The target is a PepSY domain-containing protein from Pseudomonadota.

Target sequence: MKTLITLLTATALTATPALAQNKAAQKRAEQKAASEALARGEILPIVKVLEIATGIVPGDVLKVKLEREPFGFKYEVKILAKNGRVREVEIDARNGKLLKIEDD

Starting minibinder sequence: SDDDDDSEEDLRVLIRFMDRTERQIREAARQGGNDDRVEDIRQFMRLLAAQRKFVAAKIEEDA

The two are predicted to dock like this:
């Protein structure tokens, strides 16, 4: 009786590392899909997105993420504005449309 | 600028970002090499590299 309970507990512990690996694999698959969409011309190049974002918020680009959304892909551009504030410009990757501006 | 030169200017911009991002990776690795921030910066570098390849292919296509 005690031995069977111990085996079930050990099985639960091993499931936790597998869940973490699945999240990392999903992130890699999303990045690969984004790169393929760029190659097919389905999303704007990052340089065009940088021009759009810095035109809205002048400053130094700190980081860009390209994320999958239900509508397609979204670029998130973090910019250190000239006044020292960090702002995030979110842009629809297909058409360059401004989705949102947030303060960090 | 003329449309003919846009791809070459885009390539120069990408190289500048890649140089800066590589410096950021080295700095982050010194501070704590395995956190999520380092992985995010590496993913940004991969995005830049893929887009540099895309721009380089467009230059060759238009040549």
């Amino acid at each position: 009786m005690k031995t069977l309970i111990t085996l079930l507990t050990a099985t639960a512990l091993t499931a936790t590392p597998a869940l973490a690996q699945n999240k990392a694999a999903q992130k890699r698959a999303e990045q690969k899909a984004a790169s393929e969409a760029l190659a097919r011309g389905e999303i704007l190049p990052i340089v065009k997105v940088l021009e759009i974002a810095t035109g809205i918020v002048p400053g130094d680009v700190l980081k860009v993420k390209l994320e999958r959304e239900p509508f397609g892909f979204k670029y998130e551009v973090k910019i250190l504005a000239k006044n020292g504030r960090v702002r995030e410009v979110e842009i629809d990757a297909r058409n360059g449309k401004l989705l949102k501006i947030e303060d960090d | 600028s003329d449309d003919d030169d846009d791809s070459e200017e885009d390539l120069r911009v990408l190289i500048r970002f890649m140089d800066r991002t590589e410096r950021q990776i080295r700095e982050a690795a010194r501070q704590g090499g395995n956190d999520d921030r380092v992985e995010d910066i590496r993913q940004f570098m991969r995005l830049l590299a893929a887009q540099r390849k895309f721009v380089a292919a467009k230059i060759e296509e238009d040549a």

Every structure and binding outcome here comes from a computed prediction, not a measurement.

## Round 1: D36E

Would D36E hurt how this binder sticks to the target? No, it is predicted to have no real effect. Binder Asp36, on helix 2, has no steady contact with the target, and the longer glutamate finds none either. The starting design remains the reference, the best design so far.

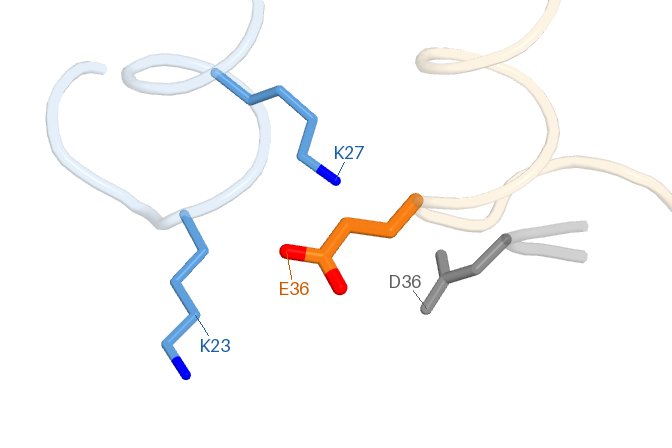
D36E near target Lys23 and Lys27, with the old side chain gray, the new one orange and target residues blue. Throughout, dashed lines are the polar contacts of just the one model drawn; a bond that most other predictions lack is treated as absent in the text.

## Round 2: F17W

If we make F17W, do we lose affinity? No, predicted affinity rises greatly. On binder helix 1, Trp17 lies against target Leu50 and Val61 as phenylalanine did, and its larger ring probably covers this hydrophobic patch better. Binder Phe44 trades target Lys63 for Ile46 and Leu50, while binder Gln24 replaces Arg20 in hydrogen bonding to the target's Val61 backbone. This variant becomes the reference.

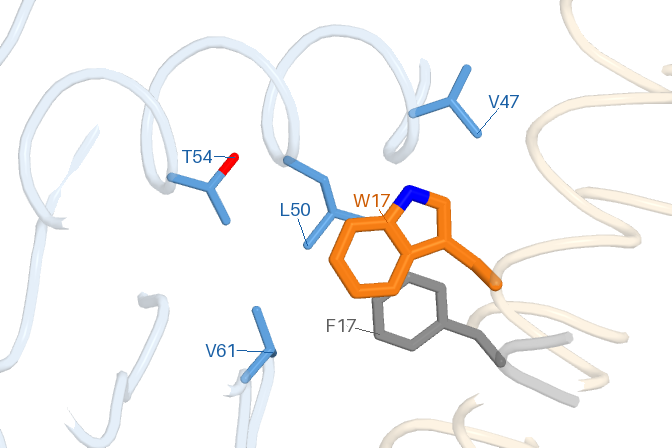
F17W beside target Val47, Leu50, Thr54 and Val61.

## Round 3: L14K/I41V

Does the L14K/I41V variant bind more tightly or more loosely than the reference? Far more loosely, by prediction. Binder Leu14 rests on target Val47, and binder Ile41 only grazes target Leu62. A charge beside valine may be costly, but the variant cannot be placed reliably and neither change is tested alone. Both are dropped.

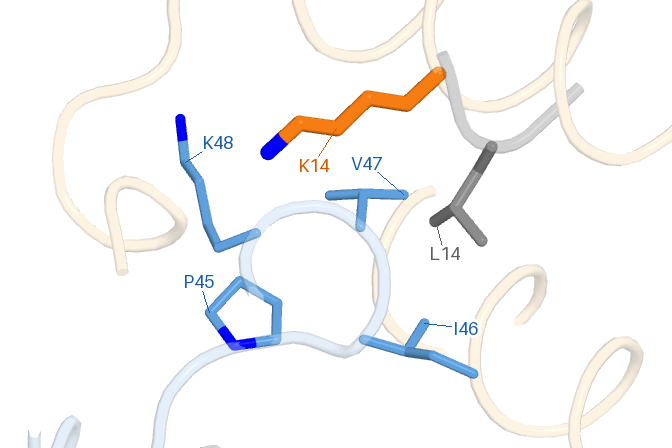
L14K, overlaid on the reference pose, near target Pro45, Ile46, Val47 and Lys48.

## Round 4: F44I

Is F44I expected to improve, impair or maintain binding? It is expected to impair it severely. Phe44, on binder helix 2, spans target Ile46, Leu50, Val61 and Val64. Isoleucine may fill that space poorly in this version of the binder, though there is no dependable pose to confirm it. The reference stands.

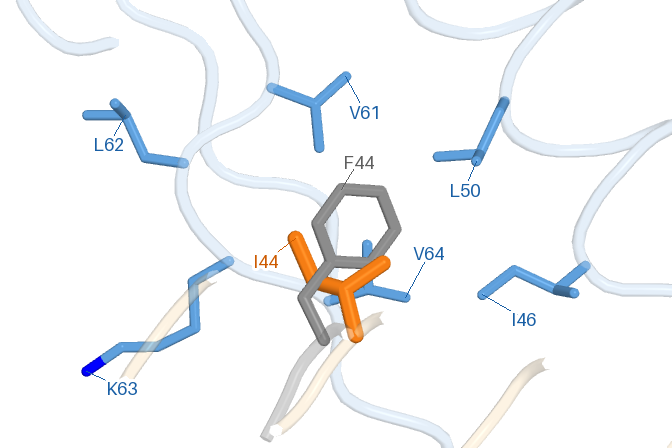
F44I among target Ile46, Leu50, Val61 and Val64.

## Round 5: F54I

Does F54I make the binder bind better? No, predicted binding is much worse. Phe54, on binder helix 2, covers Leu38 and Ala39 on a target helix, whereas isoleucine reaches only Leu38. Binder Gln24 also loses its hydrogen bond to the target's Val61 backbone. Both losses may contribute, and the change is not kept.

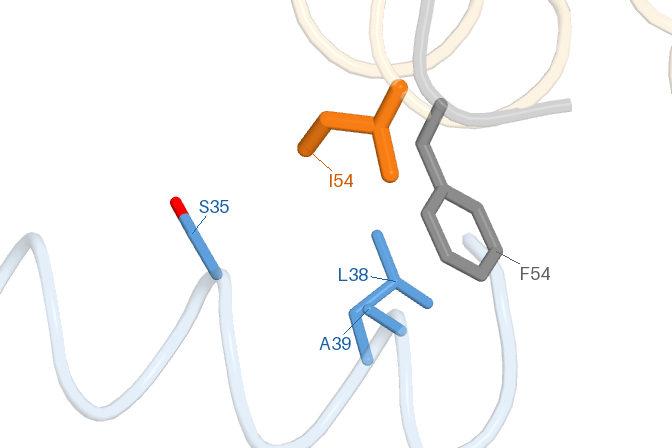
F54I facing target Ser35, Leu38 and Ala39.

## Round 6: K58M

Is it true that K58M alters binding very little? No, modelled binding deteriorates sharply. Binder Lys58, late in helix 2, has no steady target partner in this reference, and the variant has no reliable pose, so contacts do not explain the drop. Lysine stays.

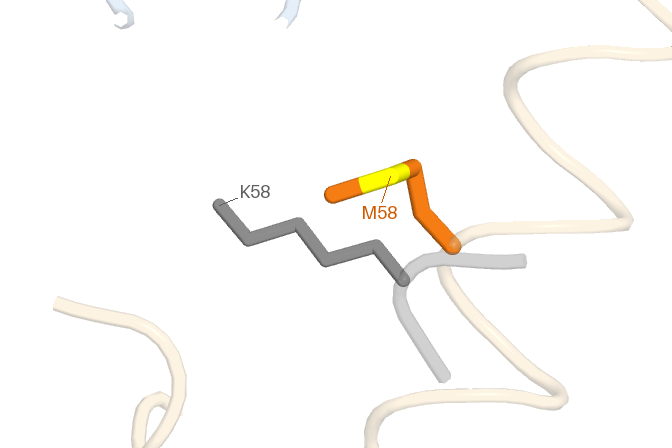
K58M, overlaid on the reference pose, with no target residue close enough to draw.

## Round 7: F44I/F54V

Would F44I/F54V hurt the binder's hold on the target? No, it is actually predicted to help. The binder shifts, with its Ile44 against target Lys63 and Val64 and its Val54 against target Ser35, Leu38 and Ala39. Binder Leu14 gains target Pro45, and binder Trp17 gains target Val47 and Lys48. Binder Asp10 and Val13 leave target Val47, and Asp10 loses a salt bridge to target Lys48.

Two smaller side chains may let the helices settle differently. F44I alone fares badly and F54V is not tried alone, so the credit belongs to the pair. Both join F17W in the new reference.

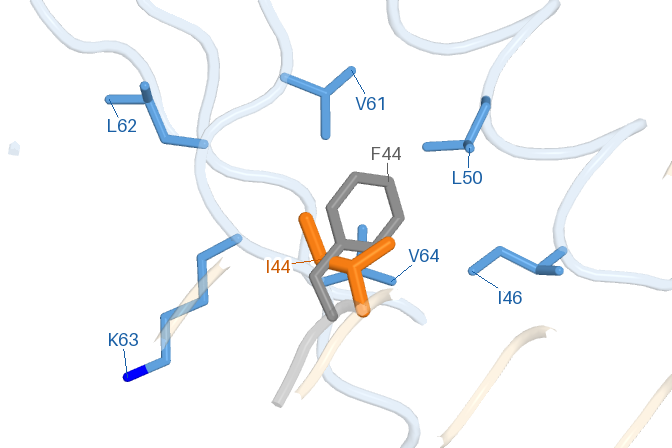
The F44I half of the pair, with target Ile46, Leu50, Val61, Lys63 and Val64.

## Round 8: L47F

If we make L47F, does affinity suffer? Yes, computed affinity falls steeply. Binder Leu47, on helix 2, sits against target Ile46 and Leu66. Phenylalanine keeps both and adds target Gln31, but the pose moves, suggesting that the rigid ring fits only at the expense of the wider interface. Leucine is retained.

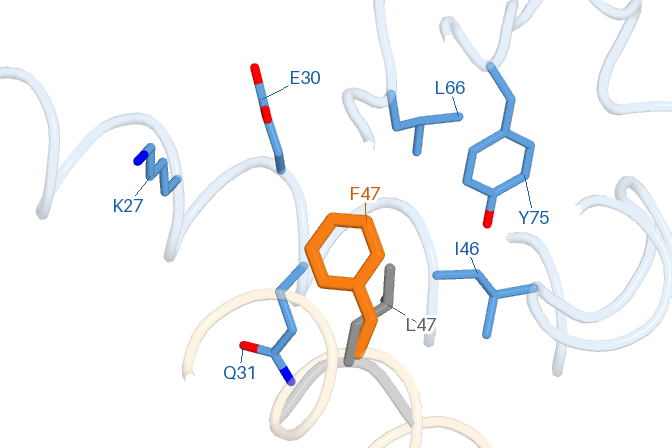
L47F near target Gln31, Ile46, Leu66 and Tyr75, with the old binder overlaid on the new pose.

## Round 9: I41L

Does the I41L variant hold the target more tightly or more loosely? Much more loosely, according to the prediction. Binder Ile41 skims target Val61, and leucine skims both Val61 and Leu62. The pose shifts: binder Leu14 moves from target Pro45 to Val47, and binder Trp17 exchanges target Lys48 and Glu51 for Leu50. These contacts do not clearly explain so large a loss. The reference stands.

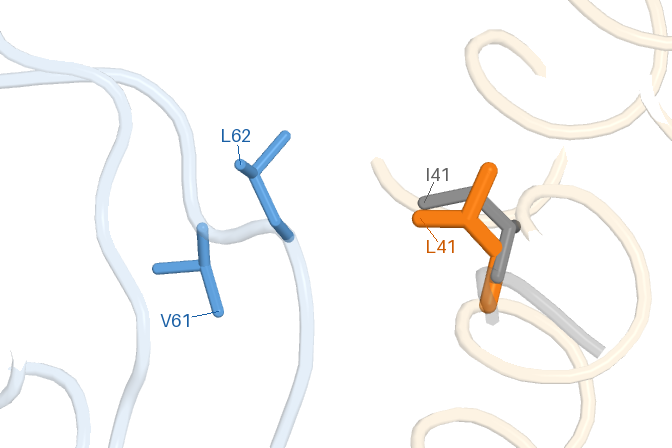
I41L beside target Val61 and Leu62.

## Round 10: K58M

On the present reference, should K58M improve, impair or maintain binding? It is predicted to maintain it. Binder Lys58 now hydrogen bonds to the backbone of target Ala39, a residue that methionine only brushes. Binder Arg37 also loses target Leu62, so neither contact seems essential. The change is not adopted, but the contrast with round 6 shows how much the surrounding design matters.

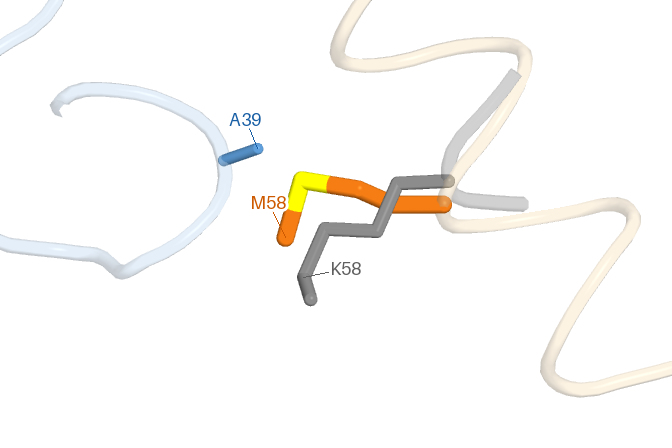
K58M next to target Ala39.

## Round 11: T21V/A50R

Does T21V/A50R give better binding? No, predicted binding is far worse. Binder Thr21, on helix 1, leans on target Val47, while binder Ala50, on helix 2, has no steady partner. Valine would seem to suit a nonpolar neighbor, but the variant has no trustworthy pose, and this round cannot separate the two changes. Neither is kept.

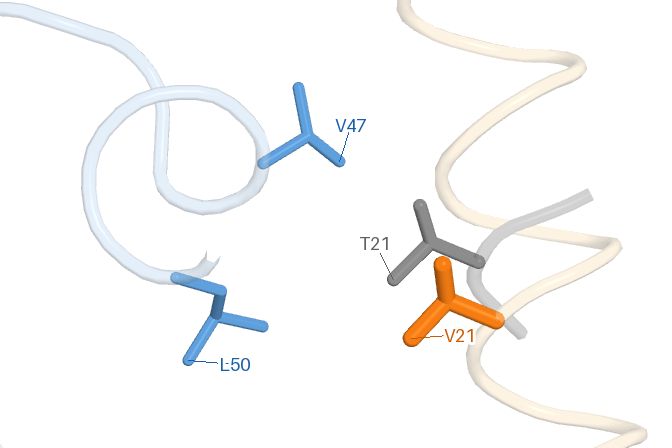
T21V, overlaid on the reference pose, near target Val47 and Leu50.

## Round 12: L14G/Q24K

Is it true that L14G/Q24K makes little difference to binding? No, computed binding deteriorates greatly. Glycine removes the side chain with which binder Leu14 meets target Pro45, and it may also loosen helix 1. Binder Gln24 has no steady contact here, but lysine could still share the blame. The variant's placement is uncertain, and both changes are dropped.

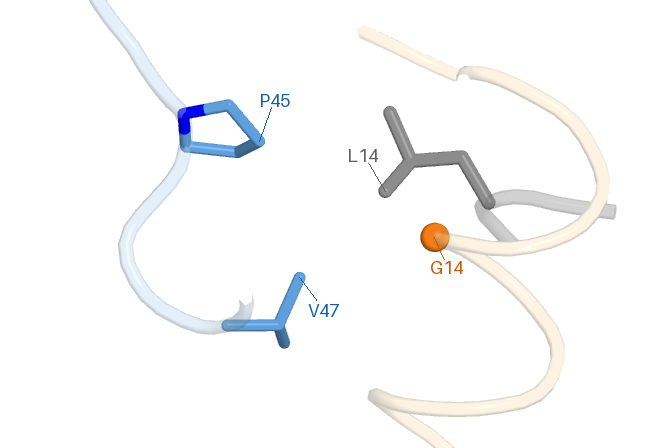
L14G beside target Pro45 and Val47.

## Round 13: A50R

Would A50R alone hurt binding? Yes, it is predicted to hurt badly. Binder Ala50 has no steady contact to lose and the arginine variant cannot be placed with confidence, so the cause is unclear. This change could account for the loss in round 11, leaving the effect of T21V unknown. Alanine stays.

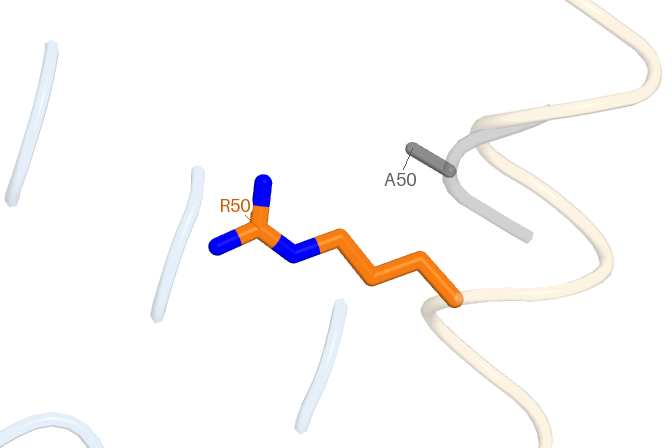
A50R, overlaid on the reference pose, with no target residue near enough to show.

## Round 14: L47K

If we make L47K, do we lose affinity? Yes, predicted affinity drops a long way. Binder Leu47 meets the hydrophobic target residues Ile46 and Leu66, where burying a charged lysine is probably costly. No reliable pose emerges for the variant, and the reference is unchanged.

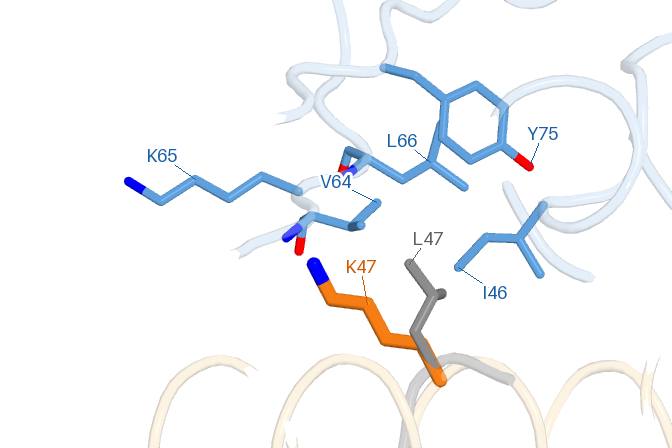
L47K, overlaid on the reference pose, among target Ile46, Val64, Leu66 and Tyr75.

## Round 15: I41L/A50R

Does I41L/A50R bind more tightly or more loosely than the reference? Neither; it is predicted to bind about as well. Binder Leu41 makes no steady contact, while binder Arg50 reaches target Gln31. Helix 1 contacts rearrange much as in round 9, and binder Val13 regains target Val47. Each change alone is very harmful, so the shifted pose may accommodate them only together. The pair is not carried forward.

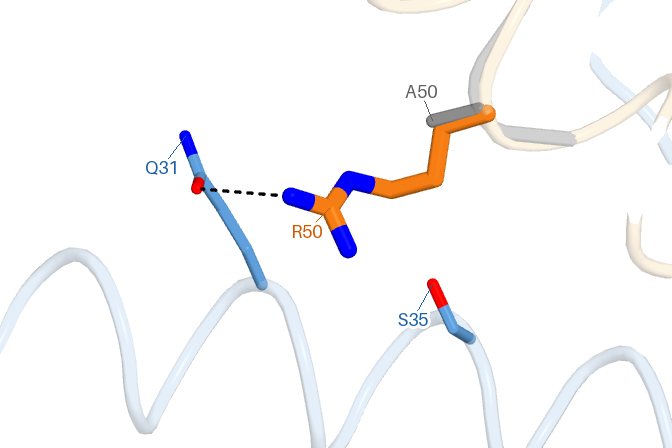
A50R near target Gln31 and Ser35.

## Round 16: L48Y

Is L48Y likely to improve, impair or maintain binding? It is predicted to impair it heavily. Binder Leu48, on helix 2, rests against target Ile46. Tyrosine's larger ring and polar hydroxyl may not fit there, although no dependable pose is available to show this. Leucine remains.

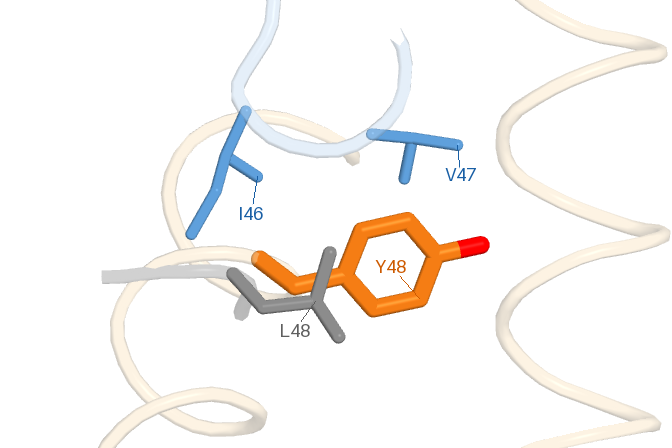
L48Y beside target Ile46 and Val47.

## Round 17: E61Y

Does E61Y make the binder stick better? No, modelled binding is worse. Neither side chain at binder position 61, near the end of helix 2, contacts the target steadily, so the effect seems indirect. As the pose shifts, binder Asp10 regains its salt bridge to target Lys48, and binder Val13 and Leu14 meet target Val47. However, Leu14 leaves target Pro45, and binder Trp17 leaves target Lys48 and Glu51. The change is dropped.

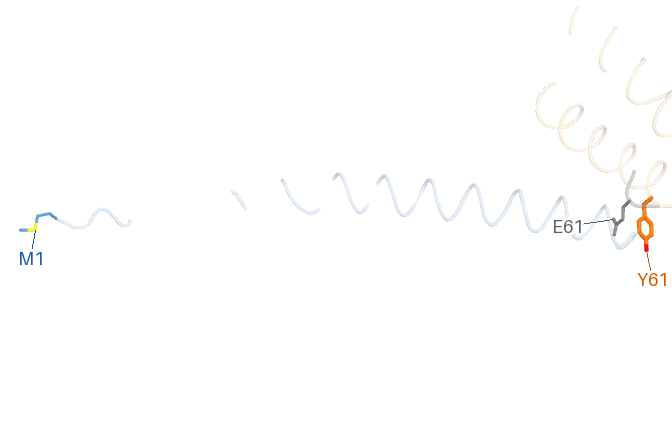
E61Y with target Met1.

## The resulting design

Which design comes out best? It is F17W/F44I/F54V, from round 7, which has a confidently modelled interface and is predicted to bind far better than the start.

Final sequence: SDDDDDSEEDLRVLIRWMDRTERQIREAARQGGNDDRVEDIRQIMRLLAAQRKVVAAKIEEDA

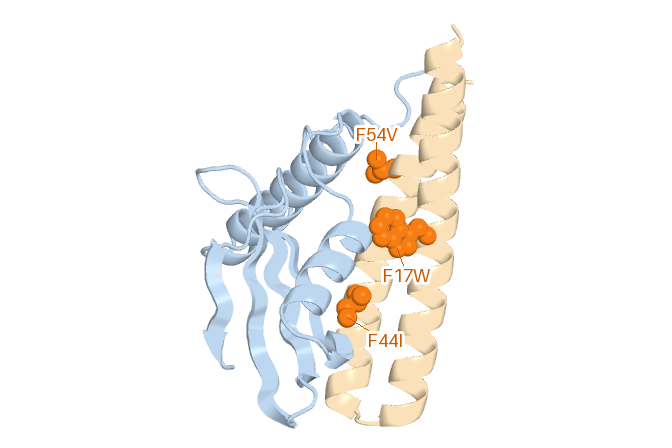
The final complex, with the target pale blue, the binder pale orange and the F17W/F44I/F54V side chains as orange spheres.

What does this target want from a binder? The predictions favor closely fitted hydrophobic side chains around target Ile46 and Val47. On binder helix 1, they favor tryptophan at 17, against target Val47, Lys48 and Glu51. Binder Met18 and Thr21 also meet Val47, and binder Leu14 covers target Pro45.

On helix 2, they favor leucines at 47 and 48 against target Ile46, along with the compact binder pair Ile44 and Val54, introduced together. Polar contacts complete the modelled interface, though no round tests these two positions: binder Gln51 hydrogen bonds to target Tyr75 and the Ile46 backbone, and binder Asp40 forms a salt bridge with target Lys63.

The predictions disfavor lysine or phenylalanine at binder position 47, tyrosine at 48 or 61, and either I41L or A50R alone. Replacing binder Leu14 also looks risky, though it is only tried alongside other changes. Since the same change can fare very differently in different company, each is best judged within the design that will carry it.